Researcher: The target is a HicB family protein from Cyanophyceae: MIEYTVIYERGQTNWGAYVPDLPGCVSIGDTLAEVQENIKEAIALYLEVLKEDGQPIPEPSTQVGKVAVTI

The starting minibinder is: SKEEEKKKKDILFALEYVLDSLKKGNEALAKVAAKQLKNLIKILKKYSEIVFSKEEIDELVKEAEEAVDENVDNEEVKKEVKEVLEEVKNLQ

In silico complex, binder last:
Amino acid sequence: MIEYTVIYERGQTNWGAYVPDLPGCVSIGDTLAEVQENIKEAIALYLEVLKEDGQPIPEPSTQVGKVAVTI
Amino acid sequence: SKEEEKKKKDILFALEYVLDSLKKGNEALAKVAAKQLKNLIKILKKYSEIVFSKEEIDELVKEAEEAVDENVDNEEVKKEVKEVLEEVKNLQ
């Protein structure tokens, strides 16, 4: 059981998602719920290819944080 | 429209994100990129009304083909990636 950090970016009409610890793992969707489902599939495919190729599964190493600033 | 241009830009960023991984120069990432591209194209069929110019797509594909040729020695993997890149050209 492995959890990867997903970055969601909201546009005006859609959503993008990418996984910093999995280079090239990206998806899009019309809604947040849609891109959440699509990035799950992208991650599964990513890991499936690595396993079939006999490659190590990348360790999750990305954390996100928030820093409050006064502007 | 402005909304169509923003959606098109987001799609181009997603394509570029996958294709930039090919510059990392290994066979495993190229196999992954091919699968990620196929999955992304399947999703993009929902946006059939958005049309990319030949210039927008051709430059992306050219850079990706160059990266594959420079960084991947396995001819079957090269062929797989290039076949998916032909599918990307159909987004025009």

Modeller: All the structures and outcomes here are computed predictions, plausible but unconfirmed by measurement.

Researcher: Does A14L/L44F in the binder weaken or strengthen binding to the target?

Modeller: It greatly weakens predicted binding. Binder A14, in helix 1, rests against target V26, while binder L44, in helix 2, only grazes target I28. The mutant has no reliable placement on the target. Both side chains grow, so they may crowd this target strand, but I can't separate their effects. The starting sequence remains the working design.

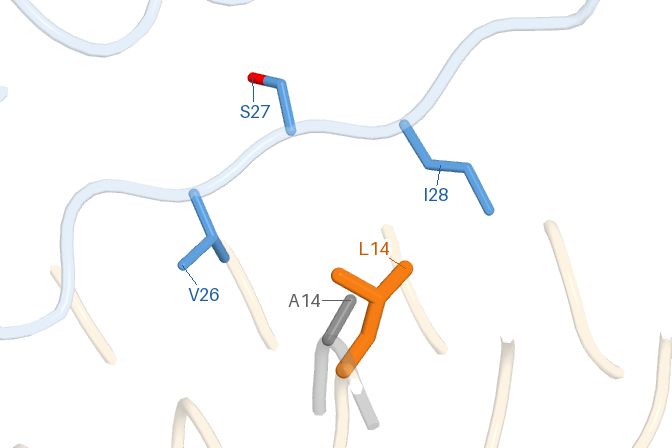
A14L beside target V26, S27 and I28, with the old side chain gray, the new one orange and target residues blue. Only one of the repeated predictions is pictured each time, with dashes for its possible hydrogen bonds; the text counts only contacts that most of the models share.

Researcher: Does K31N/N39Y weaken the interaction between binder and target?

Modeller: Yes, the modelled interaction is far weaker. In binder helix 2, K31 forms a salt bridge with target D53, and N39 lies against target L45. Asparagine lacks the charge for that bridge, and tyrosine may be too large for its site. Neither explanation is certain, since no dependable complex emerges. Both mutations are dropped.

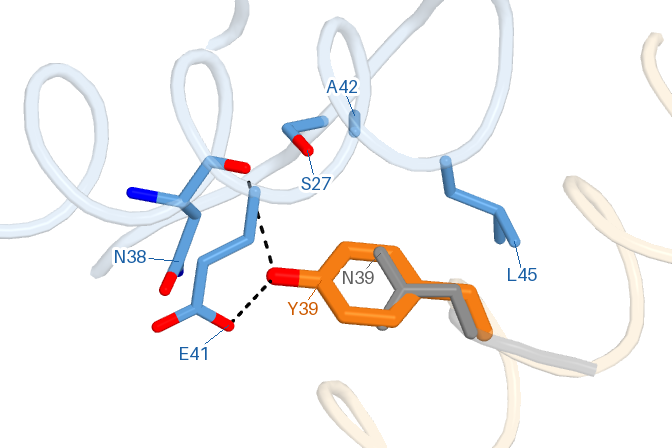
N39Y with target S27, N38, E41, A42 and L45.

Researcher: Which better describes S21T/Q36V, a stronger binder than the working design or a weaker one?

Modeller: A stronger one, by prediction. Binder residue 21 shifts its contact from target P23 to G24. Binder Q36 hydrogen-bonds to the backbone of target A42 and leans on Y46, whereas valine just brushes target G24, V26 and Y46. Elsewhere, binder V18 replaces A14 against target V26. The site around position 36 may prefer a nonpolar side chain, though either mutation could be responsible. Both enter the working design.

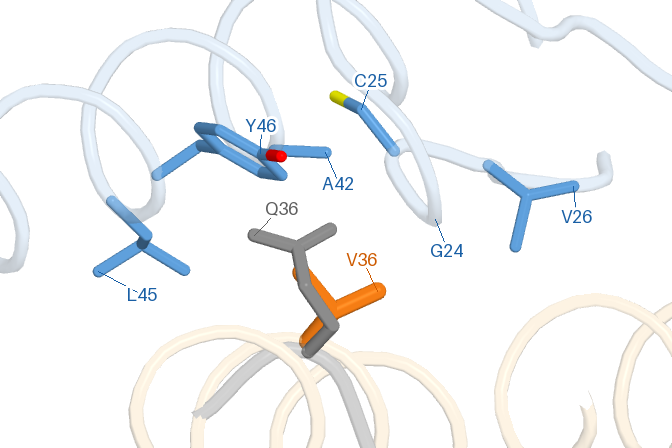
Q36V among target G24, V26, A42 and Y46.

Researcher: Does K6L/V32R give better affinity than the working design has?

Modeller: No, predicted affinity is much poorer. Binder K6 lies along target Q12 and T13, and binder V32 nestles among target Y46, V49 and L50. The mutant docks differently, with R32 forming a salt bridge to target E9 and touching Y18, and L6 skimming target E41. The hydrophobic patch probably cannot accommodate a long, charged arginine. The pair is discarded.

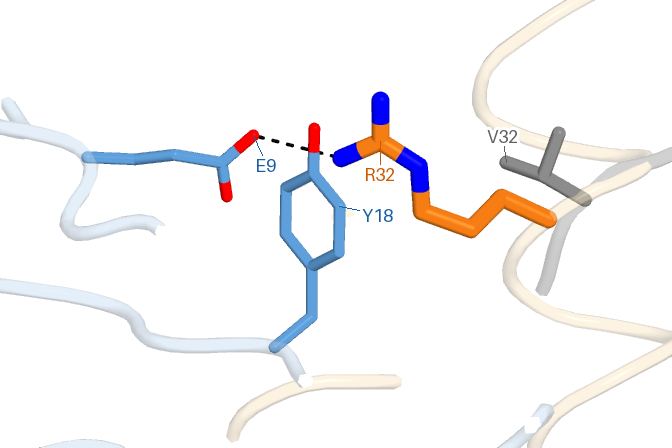
V32R with target E9 and Y18, the earlier binder overlaid on the mutant's pose.

Researcher: Does L22I/I43G strengthen binding or weaken it?

Modeller: It weakens computed binding severely, leaving no trustworthy pose. Binder L22 has no consistent target contact, but I43 sits against target I28 and N38. Glycine removes that side chain and tends to destabilize helices, making I43G the likelier cause. Neither mutation is kept.

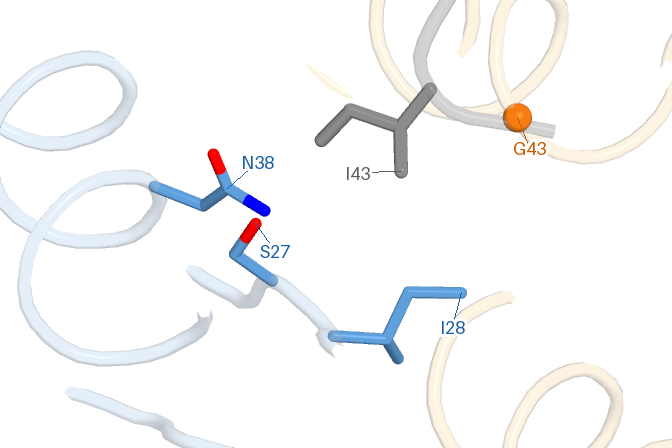
I43G near target S27, I28 and N38, the mutant overlaid on the earlier pose.

Researcher: Does D10L/N39S loosen the interaction?

Modeller: Yes, drastically in the prediction, and no clear binding mode remains. Binder D10 hydrogen-bonds to the target's loop backbone at Q12 and T13, which a leucine side chain cannot do. Serine may also be too short to reach target L45 as binder N39 does. The working design stays as it is.

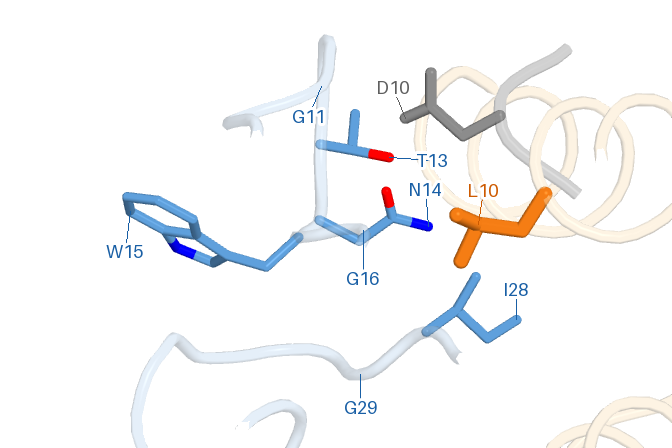
D10L near target G11, T13 and N14, the mutant overlaid on the earlier pose.

Researcher: Is L29Y/Y47H a stronger or a weaker binder than the working design?

Modeller: It is predicted to be weaker. Binder residue 29 only skims the target as either leucine or tyrosine. In a binder loop, H47 retains tyrosine's hydrogen bond to target D30 but no longer lies snugly against it. Binder K6, V18 and T21 also lose contacts, suggesting a looser fit overall. Both mutations are left out.

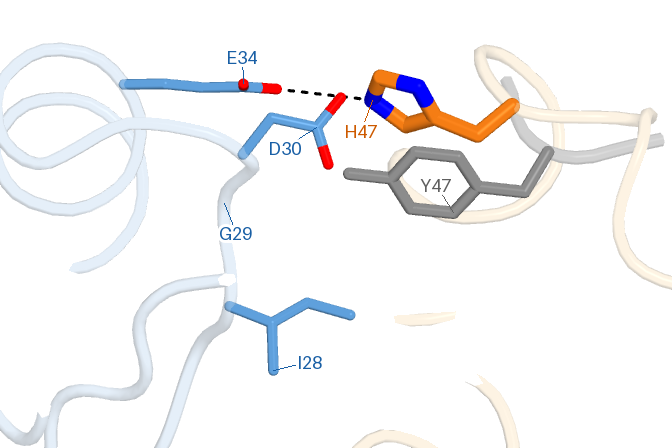
Y47H beside target I28, G29, D30 and E34.

Researcher: Does N39H improve on the working design's affinity?

Modeller: Yes, predicted affinity is better. Where asparagine rests on target L45, histidine also reaches target S27, N38, E41 and A42, hydrogen-bonding to S27 and the backbone of N38. Its compact, polar ring appears well suited to spanning the target's strand and helix. As the only mutation, N39H earns the credit and joins the working design.

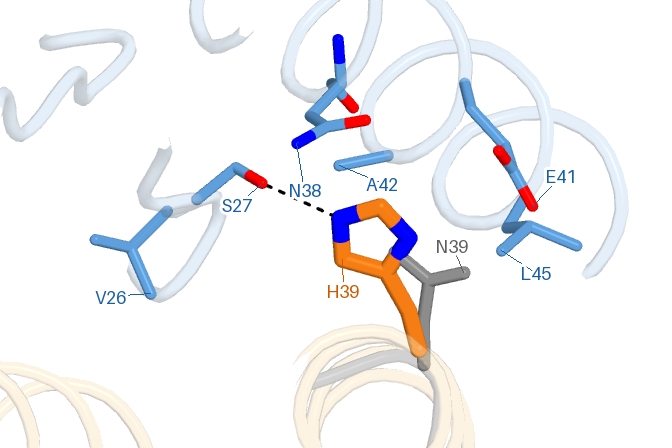
N39H among target S27, N38, E41, A42 and L45.

Researcher: Does V32I weaken or strengthen binding?

Modeller: Neither; modelled binding is steady. Isoleucine covers the same target residues as valine, Y46, V49 and L50, and binder K31 picks up a contact with target V49. The patch seems to tolerate an extra carbon without rewarding it, so V32 stays.

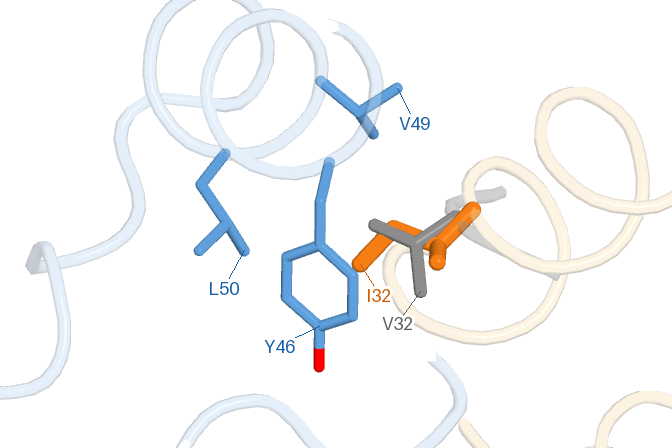
V32I against target Y46, V49 and L50.

Researcher: Does D10S/V36H weaken the interaction?

Modeller: Yes, the predicted interaction is much weaker. Binder S10 hydrogen-bonds to target N14, replacing aspartate's bond to the target Q12 backbone. Binder H36 meets target C25, A42 and Y46 more closely than valine and hydrogen-bonds to the A42 backbone. These contacts don't explain the loss, though burying a polar ring may be costly. The pair is set aside.

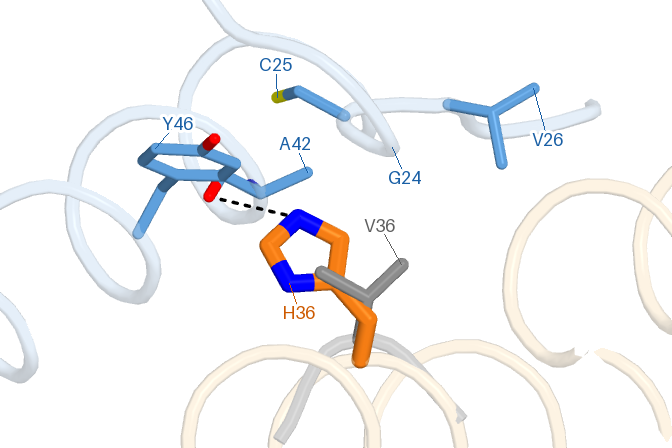
V36H among target C25, V26, A42 and Y46.

Researcher: Is the D10R mutant a stronger binder or a weaker one?

Modeller: Neither; it is expected to bind equivalently. Arginine gives up the backbone hydrogen bond to target Q12, but forms a salt bridge with target E9, hydrogen-bonds to N14 and lies against W15. One set of polar contacts apparently substitutes for another. The working design keeps D10.

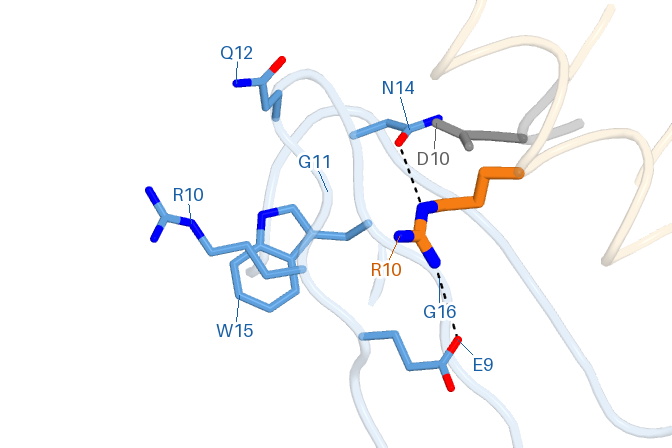
D10R with target E9, Q12, N14 and W15.

Researcher: Does A28V/V36L give better affinity than the working design has?

Modeller: Yes, computed affinity improves. Binder residue 28 touches target Q55 before and after. Binder L36 settles against target A42 and Y46, where valine made only glancing contact with the site, and binder A14 again meets target V26. A few contacts disappear, including binder D10's backbone hydrogen bond. Fuller hydrophobic packing at 36 is a plausible explanation, although neither mutation is isolated. Both are carried forward.

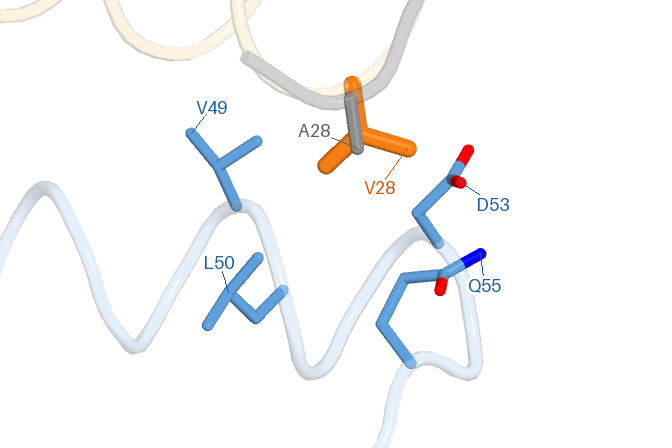
A28V near target V49, L50, D53 and Q55.

Researcher: Does L40W/I43L strengthen or weaken binding?

Modeller: It weakens predicted binding sharply. Binder W40 presses against target V26, S27 and I28, which leucine only brushes. Meanwhile, binder L43 loses isoleucine's close fit with target I28 and N38, and binder H39 loses its hydrogen bond to target N38 and its contact with A42. Tryptophan may wedge the helix away, or leucine's different branching may fit poorly. Neither is adopted.

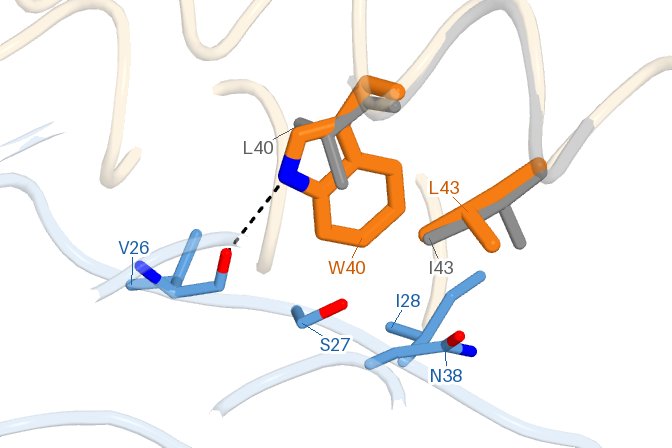
L40W and I43L with target V26, S27, I28 and N38.

Researcher: Does Y17S/V28Y weaken the interaction?

Modeller: Yes, the modelled interaction weakens. Binder Y17 spreads across target Y18, G24 and V26, while serine reaches only V26. Binder Y28 adds target L50 and D53 to the existing Q55 contact, but that may not compensate for losing the aromatic ring in helix 1. The working design is unchanged.

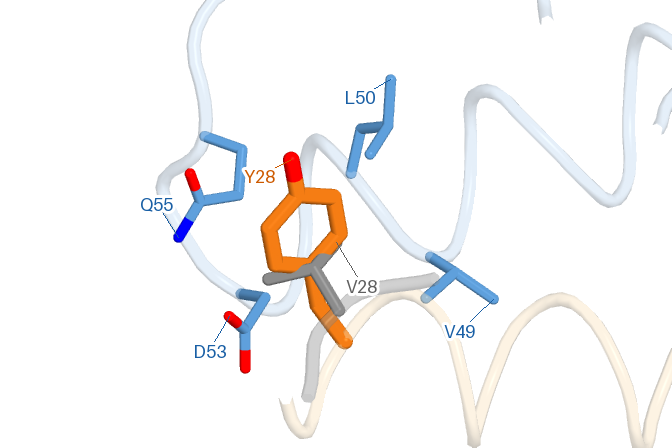
V28Y beside target L50, D53 and Q55.

Researcher: Which describes L29M/L36P, a stronger binder or a weaker one?

Modeller: A far weaker one in the prediction, with no convincing placement. Binder L29 hardly reaches target P23 and Y46, whereas binder L36 fits against target A42 and Y46. Proline lacks the backbone hydrogen-bond donor a helix needs, so it probably distorts helix 2 at the interface. Both mutations are rejected.

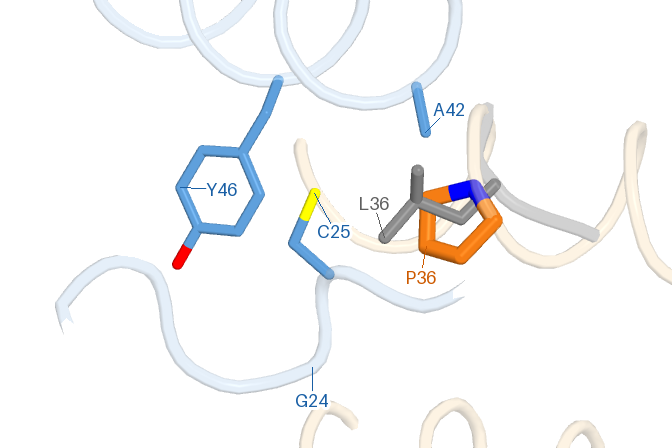
L36P near target G24, C25, A42 and Y46, the mutant overlaid on the earlier pose.

Researcher: Does K7Q/L36N give better affinity?

Modeller: No, predicted affinity is poorer. Binder K7 forms a salt bridge with target D30, while neutral glutamine rests on target T13. Binder N36 trades leucine's packing on target A42 and Y46 for hydrogen bonds to the target backbone at G24 and V26. Those bonds may not repay the lost charge pairing and hydrophobic contact. K7 and L36 remain.

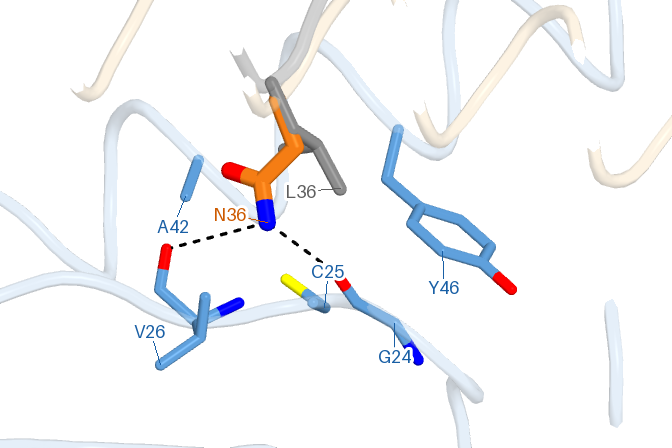
L36N among target G24, V26, A42 and Y46.

Researcher: Does L19Y/K31I weaken or strengthen binding?

Modeller: It weakens computed binding. Binder residue 19 makes no lasting target contact in either form. Binder I31 leans on target V49 but cannot keep lysine's salt bridge with target D53, and the bridge from binder K7 to target D30 also disappears. Losing both may explain the decline, though L19Y could affect the binder's fold. The pair is dropped.

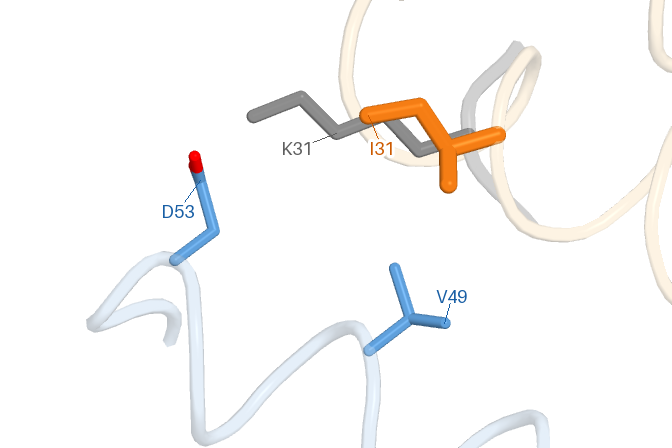
K31I beside target V49 and D53.

Researcher: Does I11N/K31L weaken the interaction?

Modeller: Yes, it is predicted to. Binder I11 grazes target I28, while asparagine hydrogen-bonds to target N14. Like isoleucine, binder L31 contacts target V49, and the same two salt bridges vanish. Binder Y17 also loses target Y18. This again suggests that position 31 benefits from positive charge, although no mutant changes it alone. Neither mutation is kept.

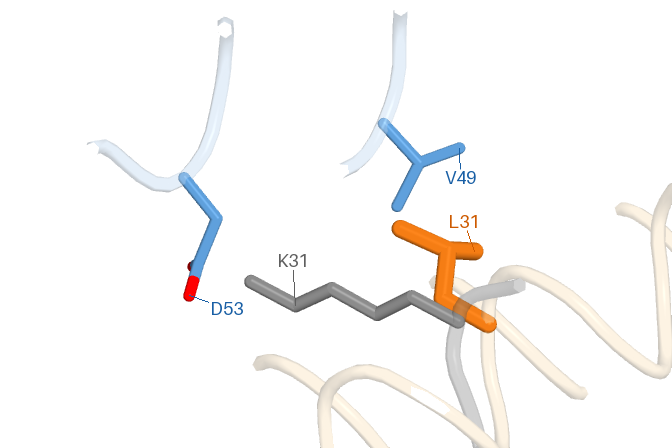
K31L beside target V49 and D53.

Researcher: Which design is best overall?

Modeller: The one carrying S21T/A28V/Q36L/N39H, predicted to bind far better than the start: SKEEEKKKKDILFALEYVLDTLKKGNEVLAKVAAKLLKHLIKILKKYSEIVFSKEEIDELVKEAEEAVDENVDNEEVKKEVKEVLEEVKNLQ

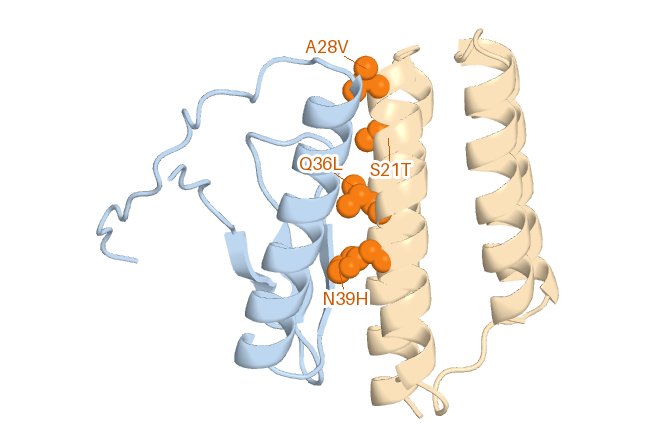
The final complex, with the target pale blue, the binder pale orange and side chains that differ from the start as orange spheres.

Researcher: What does this target want from a binder?

Modeller: The predictions favor medium-sized hydrophobic side chains along binder helix 2, with valine or isoleucine at 32 against target Y46 and V49, leucine at 36 against target A42 and Y46, and isoleucine at 43 against target I28 and N38. Histidine at 39, hydrogen-bonding to both the target's strand and its helix, is the clearest individual gain. In binder helix 1, they favor a small residue at 14 and an aromatic one at 17 over target V26. At the edges, they favor binder K7 and Y47 facing target D30, and binder K31 facing target D53.

They disfavor extra bulk at binder positions 14 and 40, charge at 32, polar side chains at 36, and glycine or proline in the contacting helix. Most of these warnings come from paired mutations, so each is an inference. Extra contacts alone do not ensure better predicted binding, particularly when they displace existing packing or salt bridges.